The starting design is a 65-residue minibinder that lays two helices against a mostly helical surface of an Arm DNA-binding domain-containing protein from Bacteroides ovatus.

Target: MRQTFSLLFFLKKRQNHMEGLHPIMVRITINGESTEVSTGQKSLIANWNIRLHQCVGSSAKQTNLFLKSIRFRLNQIYYQQTLYGQMTTSKKVRDTFTGADKKCIIYYRYLNCIMRV

Starting binder: GKLDEFIKRFMKRMFQAMKDELQELIDEFADLIEESGGDDEAVQTMLEFLKFNQNIQDRFLKQLA

In silico complex, binder last:
């Protein structure tokens, strides 16, 4: 049975708050089950390309580089956890990514740097 | 056996390709830091994150050597 893996970056839109910066999230989907993680990045709705799943415009370079870096780490975790054909879950990938299994706290430090409220 | 060696060789190639991609990311991020003057703490922490990922990749390659 083949395992499926996909990552989707999207804006977390607030109800009744269509103005201002919205958090960018990543959805990890493995075998049809999904979990979502904060990227710590934000975007205006007007600056977000839904079809390309990234920021657009003159100020998008840094944000998209952060998203590419997050995509790389999630891919790295997935291939590590599926070594020799083993199966994994979106929750296991998420937990490794956020450091919930205490293997890496650097991403948590990144989120703290951007001053979550 | 031979199947184990095939899988190991395939994984070495895959992880090497990922290492090359990671180096490209690090180079792009270093350019960004030079353009910005290096004063953004979040940018510095993400570069540290990328270097951590590079160490992980190197360890995997060593295990498969």
């Amino acid at each position: 049975m083949r395992q499926t893996f996909s990552l989707l970056f999207f804006l977390k839109k607030r109800q009744n708050h269509m103005e201002g910066l919205h958090p960018i999230m990543v959805r990890i989907t493995i075998n049809g089950e999904s979990t979502e993680v904060s990227t710590g990045q934000k975007s205006l709705i007007a600056n977000w390309n839904i079809r390309l799943h990234q920021c657009v415009g003159s100020s998008a370079k840094q944000t998209n580089l952060f998203l590419k870096s997050i995509r790389f780490r999630l891919n790295q975790i997935y291939y590590q956890q599926t070594l020799y054909g083993q199966m994994t879950t979106s929750k296991k990938v998420r937990d490794t990514f956020t450091g919930a299994d205490k293997k890496c706290i650097i991403y948590y430090r990144y989120l703290n740097c951007i001053m979550r409220v | 056996g031979k199947l184990d060696e095939f899988i190991k060789r395939f994984m070495k190639r895959m992880f090497q390709a990922m290492k090359d991609e990671l180096q490209e990311l690090i180079d792009e991020f270093a350019d960004l830091i030079e353009e910005s003057g290096g004063d953004d703490e979040a940018v510095q922490t993400m570069l540290e994150f990328l270097k951590f990922n590079q160490n992980i990749q190197d360890r995997f390659l060593k295990q498969l050597a």

Binder helix 1 runs from target Y84 past Y79, F72 and L65, and its E28 and E35 form salt bridges with target K68 and K61. Helix 2 returns along target F66, Y110, R73 and Q76. All structures and effects here are computed predictions, not measurements. Each design is made from the baseline, the best sequence so far.

Compared with the starting baseline, the binder carrying E28R and F29V shows a loss of predicted affinity. In helix 1, R28 puts a positive charge beside target K68, where glutamate made a salt bridge. V29 gives up most of the ring's contact with target L65 and F66. Either change could account for the loss.

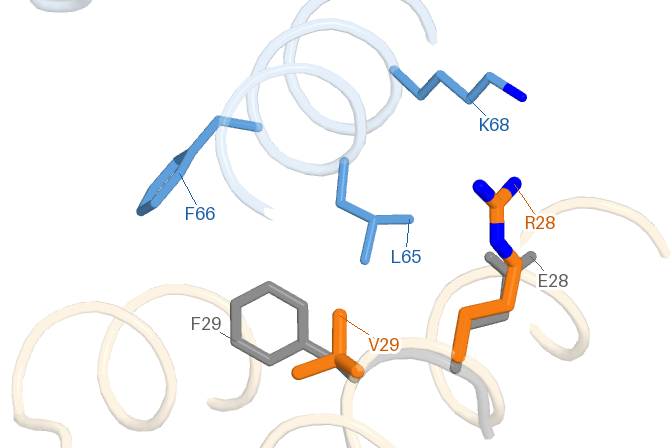
E28R and F29V near target L65, F66 and K68, with old side chains gray, new ones orange and target residues blue. The close-ups each come from a single predicted structure, whose polar contacts are dashed; a bond that most other predictions lack is treated as absent in the text.

For the L50F and F52A variant, predicted binding strength grows. In helix 2, L50 only grazes target S69, whereas F50 reaches S69, F72 and Y110. A52 keeps target I106 but loses C104. Better filling by F50 is a likely explanation, though neither mutation is tested alone. Both enter the baseline.

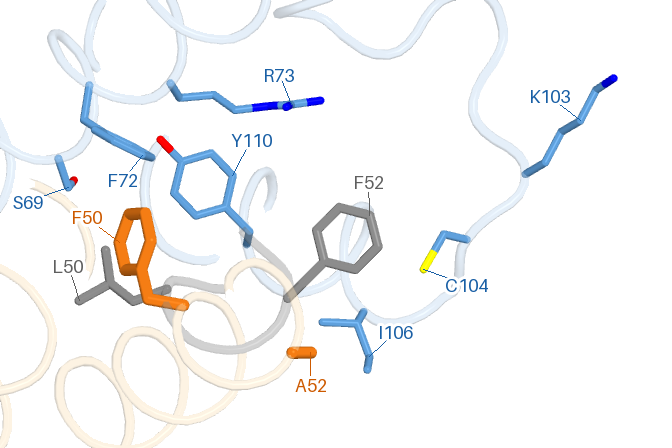
L50F and F52A near target S69, F72, C104, I106 and Y110.

With M18D and D40N, the binder's expected affinity falls sharply. No reliable binding arrangement emerges. Baseline M18 lies against target F72, Q76 and Y79, a largely aromatic patch that probably suits a short, charged aspartate poorly. Loop residue D40 hydrogen-bonds to target Q62, and its replacement may also contribute.

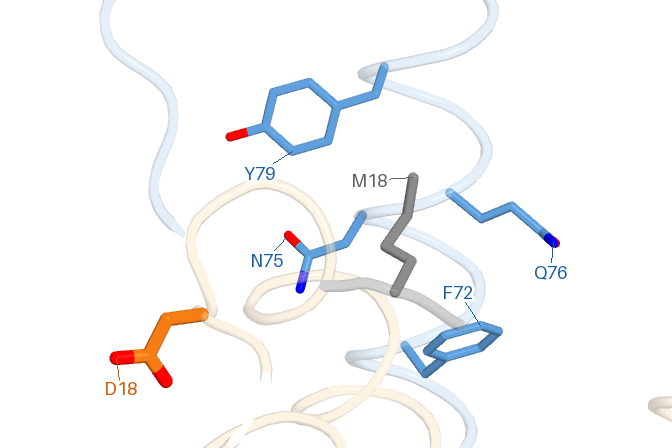
M18D laid onto the earlier pose, near target F72, Q76 and Y79.

Modelled binding after E21Q, L25D and L32N deteriorates severely, and the binder cannot be placed with confidence. In the baseline, E21 touches target F72, L25 sits among K68, S69 and F72, and L32 meets K61, Q62 and L65. Making both leucines polar plausibly strips helix 1 of hydrophobic anchors.

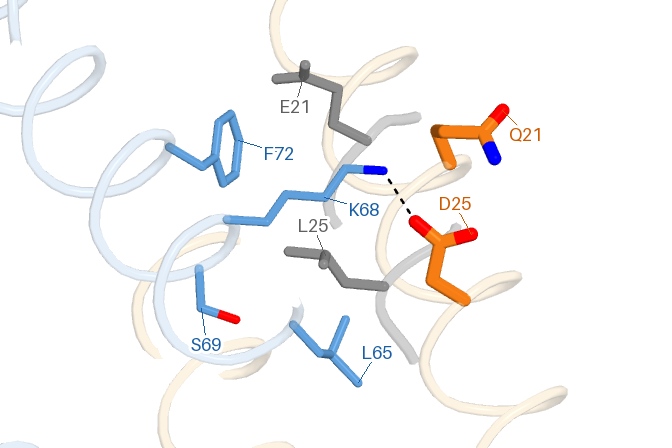
L25D and E21Q near target K68, S69 and F72.

Against the baseline, the binder carrying E21F, L25S and F60L shows a large loss of predicted affinity, with no dependable pose. Serine is probably too small and polar to replace L25 beside target F72. The changes to E21, also against F72, and F60, against target L83, may share the blame.

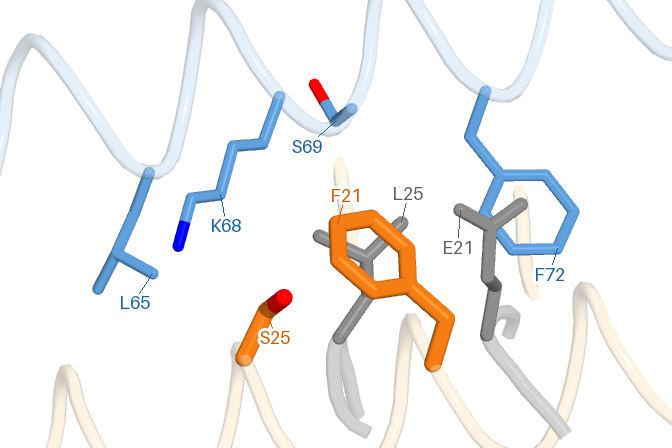
E21F and L25S near target K68, S69 and F72.

For the L25S, F29T and E35D variant, computed binding strength shrinks drastically and placement is again uncertain. Small polar residues replace two side chains that together cover target L65, F66, K68, S69 and F72, presumably weakening the core. The shorter D35 may also struggle to reach target K61, the salt-bridge partner of E35.

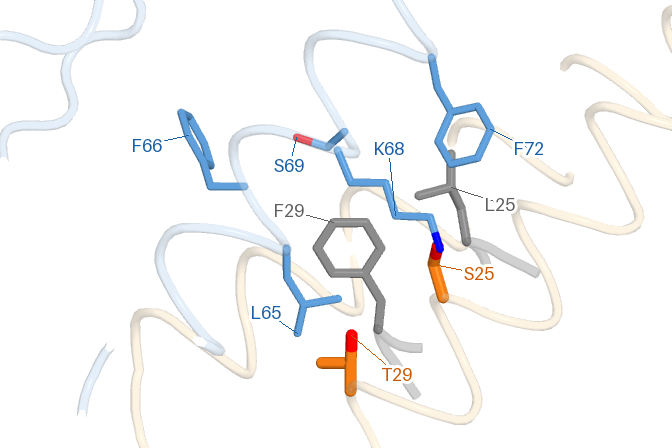
L25S and F29T near target L65, F66, S69 and F72.

With D40N, A42V and E48Q, predicted affinity falls steeply. N40 retains the hydrogen bond to target Q62 and V42 gains contact with F66, but neutral Q48 loses the salt bridge to R109. The binder also shifts, separating its M18 from target F72 and its E24 from K68. These wider losses may outweigh the local gain.

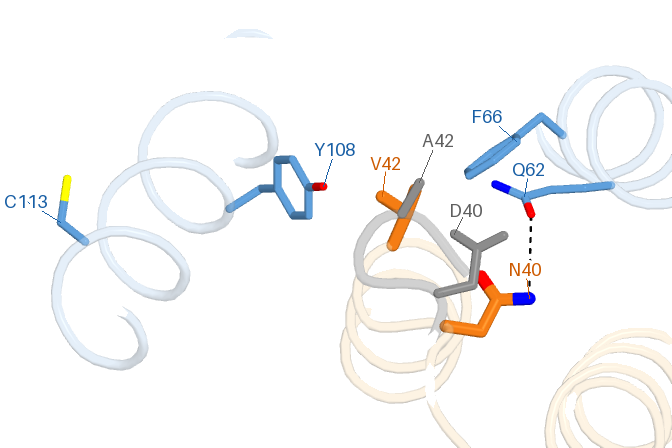
A42V and D40N near target Q62, F66 and C113.

Expected binding after I7Q, E21Q and L22V remains comparable. Q7 gives up isoleucine's contacts with target Y84 and G85, while binder L3 picks up Y84, perhaps compensating. Q21 and V22 both still meet target F72. The baseline is unchanged.

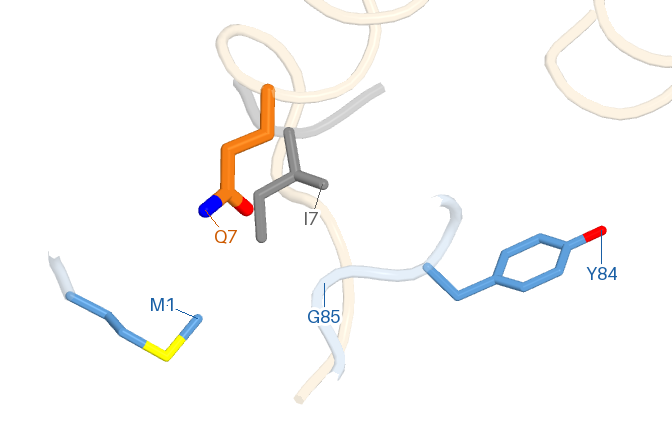
I7Q near target Y84 and G85.

Relative to the baseline, the binder carrying L32R and E48A loses modelled affinity. R32 trades leucine's packing against target K61, Q62 and L65 for a hydrogen bond to Q62, and A48 cannot pair with target R109. The new bond apparently does not repay those losses.

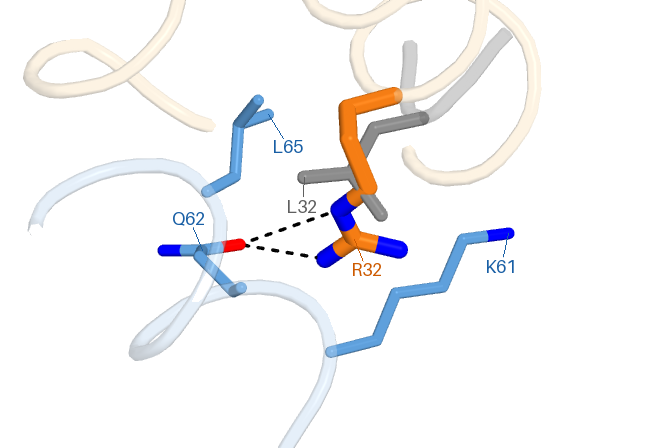
L32R near target K61, Q62 and L65.

For the E24V, E35S and F50V variant, predicted binding strength shrinks. Helix 1 loses salt bridges to target K68 and K61. The smaller V50 only brushes target S69 and no longer reaches F72 or Y110, so both charge pairing and packing probably suffer.

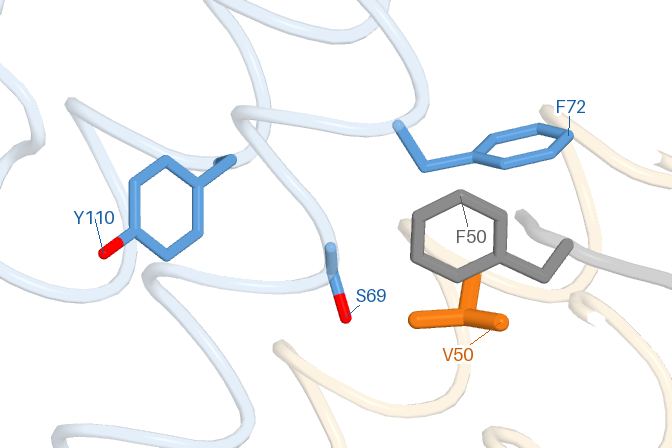
F50V near target S69, F72 and Y110.

With I7E, S36Q and F60K, computed affinity rises. Q36, at the end of helix 1, hydrogen-bonds to target Q62, where serine had no lasting contact. E7 largely withdraws from target Y84, K60 leaves L83, and the pose shifts. The new bond may help, but the contacts alone do not explain the gain. All three mutations are carried forward.

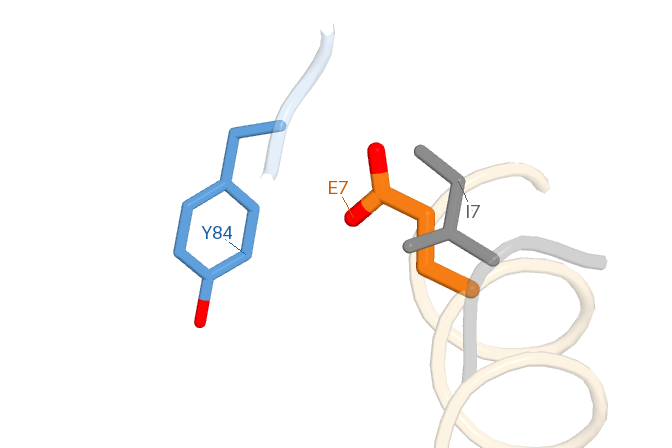
I7E near target Y84, with the old binder laid onto the new pose.

Predicted binding after E7Y, E21K and F29M deteriorates. Y7 rests on target Y84 and hydrogen-bonds to its backbone, and K21 keeps F72. However, M29 holds target L65 without F66, and the salt bridge from binder E24 to target K68 disappears. A flexible methionine may be a poor substitute for the ring at 29.

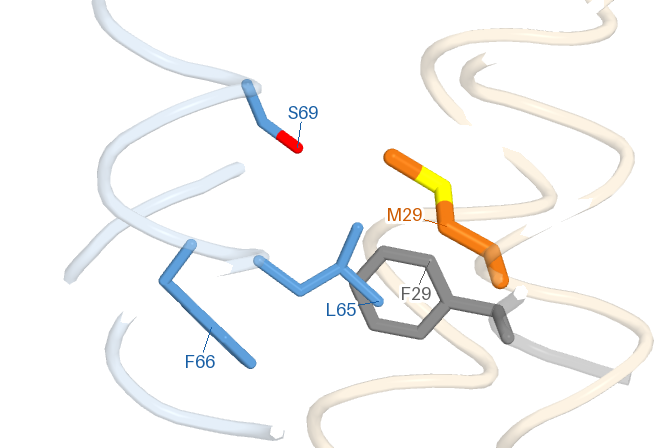
F29M near target L65, F66 and S69.

Compared with the baseline, the binder carrying F10M, M14I and F50D shows a large loss of expected affinity, and its position is unresolved. Baseline F10 and M14 both touch target Y79, while F50 lies against S69. Burying a carboxylate at 50 is a plausible cost, although disturbed packing around Y79 could add to it.

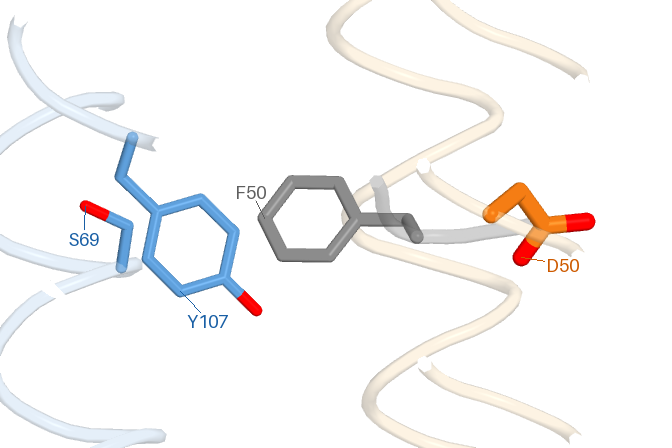
F50D near target S69 and Y107.

For the F10Y, F15Y and M46D variant, modelled binding strength grows. Y10 keeps target Y79, and Y15 engages it more fully than F15 did. D46 retains target F66 but loses L111. The pose shifts, bringing binder L32, F49 and I56 against target L65, Y110 and I114, respectively. This reseating may explain the gain, and the three mutations join the baseline together.

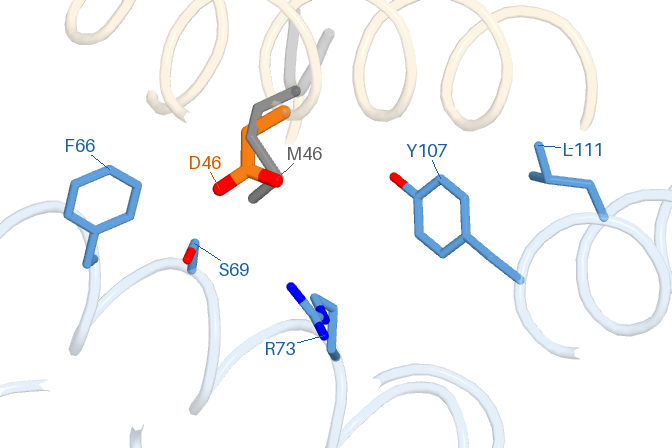
M46D near target F66, R73 and L111.

With E7N, M11P and L22V, predicted affinity falls. N7 and V22 keep their contacts with target Y84 and F72. M11 has little direct contact to lose, but proline lacks the backbone NH that a helix uses for hydrogen bonding. Distortion of helix 1 could explain why binder Y10 and M18 both leave target Y79.

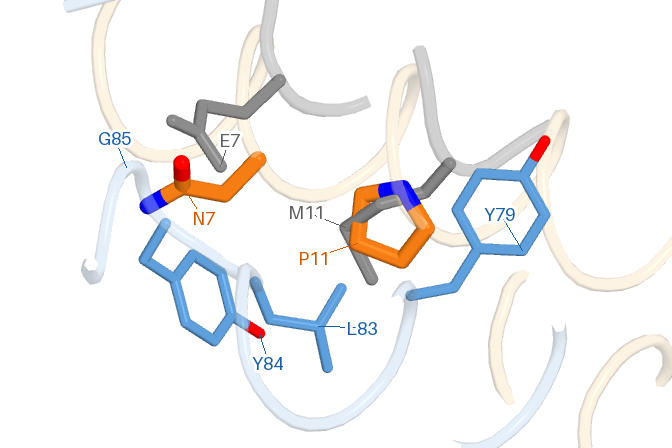
M11P and E7N near target Y79, L83 and Y84.

Computed binding after Y15F, D46N and F49M remains comparable. F15 exchanges target Y79 for V117, and N46 stays on F66. M49 keeps target Y107 but loses R73, Y110 and L111, perhaps offset by binder F50 reaching R73 and N53 reaching I114. A charge at 46 seems dispensable in this combination. The baseline stands.

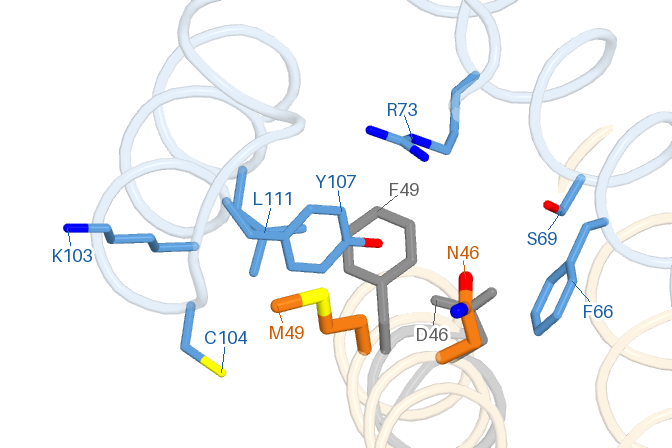
F49M and D46N near target F66, R73, Y107 and L111.

Against the baseline, the binder carrying L25I and L32I shows a large loss of predicted affinity, leaving no trustworthy pose. L25 normally fits among target K68, S69 and F72, and L32 against Q62 and L65. Isoleucine is similarly hydrophobic but branches nearer the backbone, suggesting that shape or helix preference matters at one or both sites.

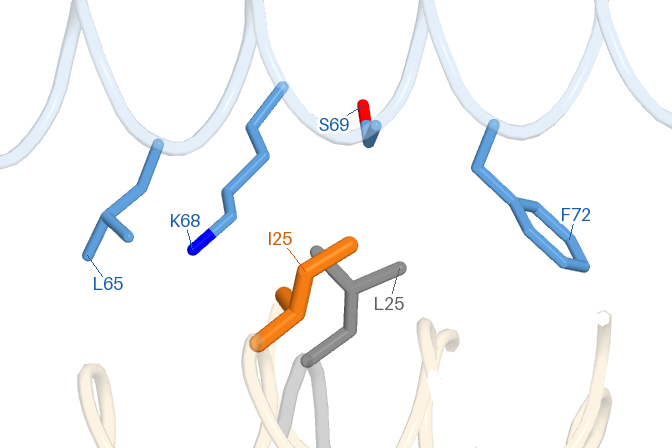
L25I near target K68, S69 and F72.

For the L22V and I56M variant, expected binding strength shrinks. V22 still touches target F72, while M56 in helix 2 keeps I114 and M115 but loses L111. L22V was tolerated in an earlier combination, which points tentatively to I56M, though the baseline has since changed.

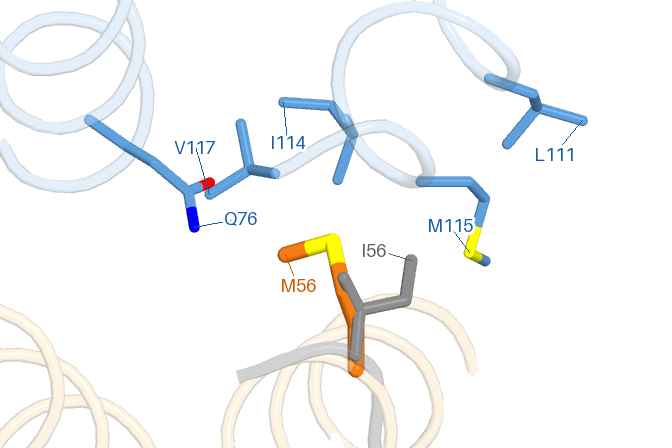
I56M near target L111, I114 and M115.

The best design overall carries I7E, F10Y, F15Y, S36Q, M46D, L50F, F52A and F60K. It is predicted to bind far better than the start, with a confidently modelled interface.

Final binder: GKLDEFEKRYMKRMYQAMKDELQELIDEFADLIEEQGGDDEAVQTDLEFFKANQNIQDRKLKQLA

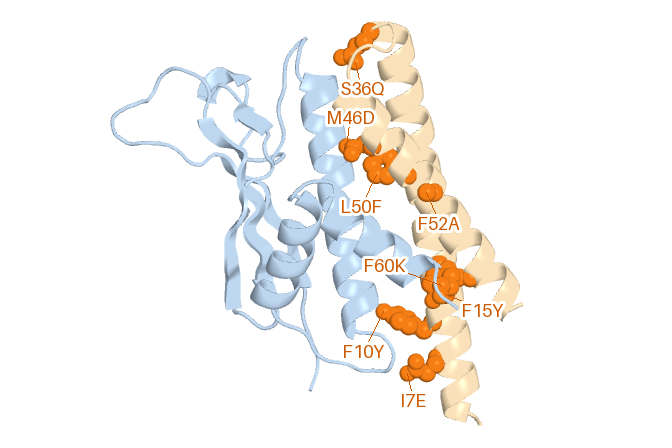
The final complex, with the target pale blue, the binder pale orange and side chains that differ from the start as orange spheres.

The predictions favor a hydrophobic stripe on helix 1, with M18, L25, F29 and L32 covering the target from Y79 through F72 to L65. On helix 2 they favor a large nonpolar residue, F50, against target S69, and I56 against L111, I114 and M115. Around this core, binder aromatics at 10 and 15 meet target Y79, glutamates at 24, 28 and 35 pair with K68 and K61, and Q36 and D40 hydrogen-bond to Q62. Binder positions 7, 46 and 49 appear more forgiving.

Because the mutations come in groups, these preferences are inferences. The predictions argue against small polar or charged residues at 18, 25 and 50, replacing the leucines at 25 and 32 even with a pair of isoleucines, removing the ring at 29, placing a positive charge beside target K68, and putting proline within helix 1.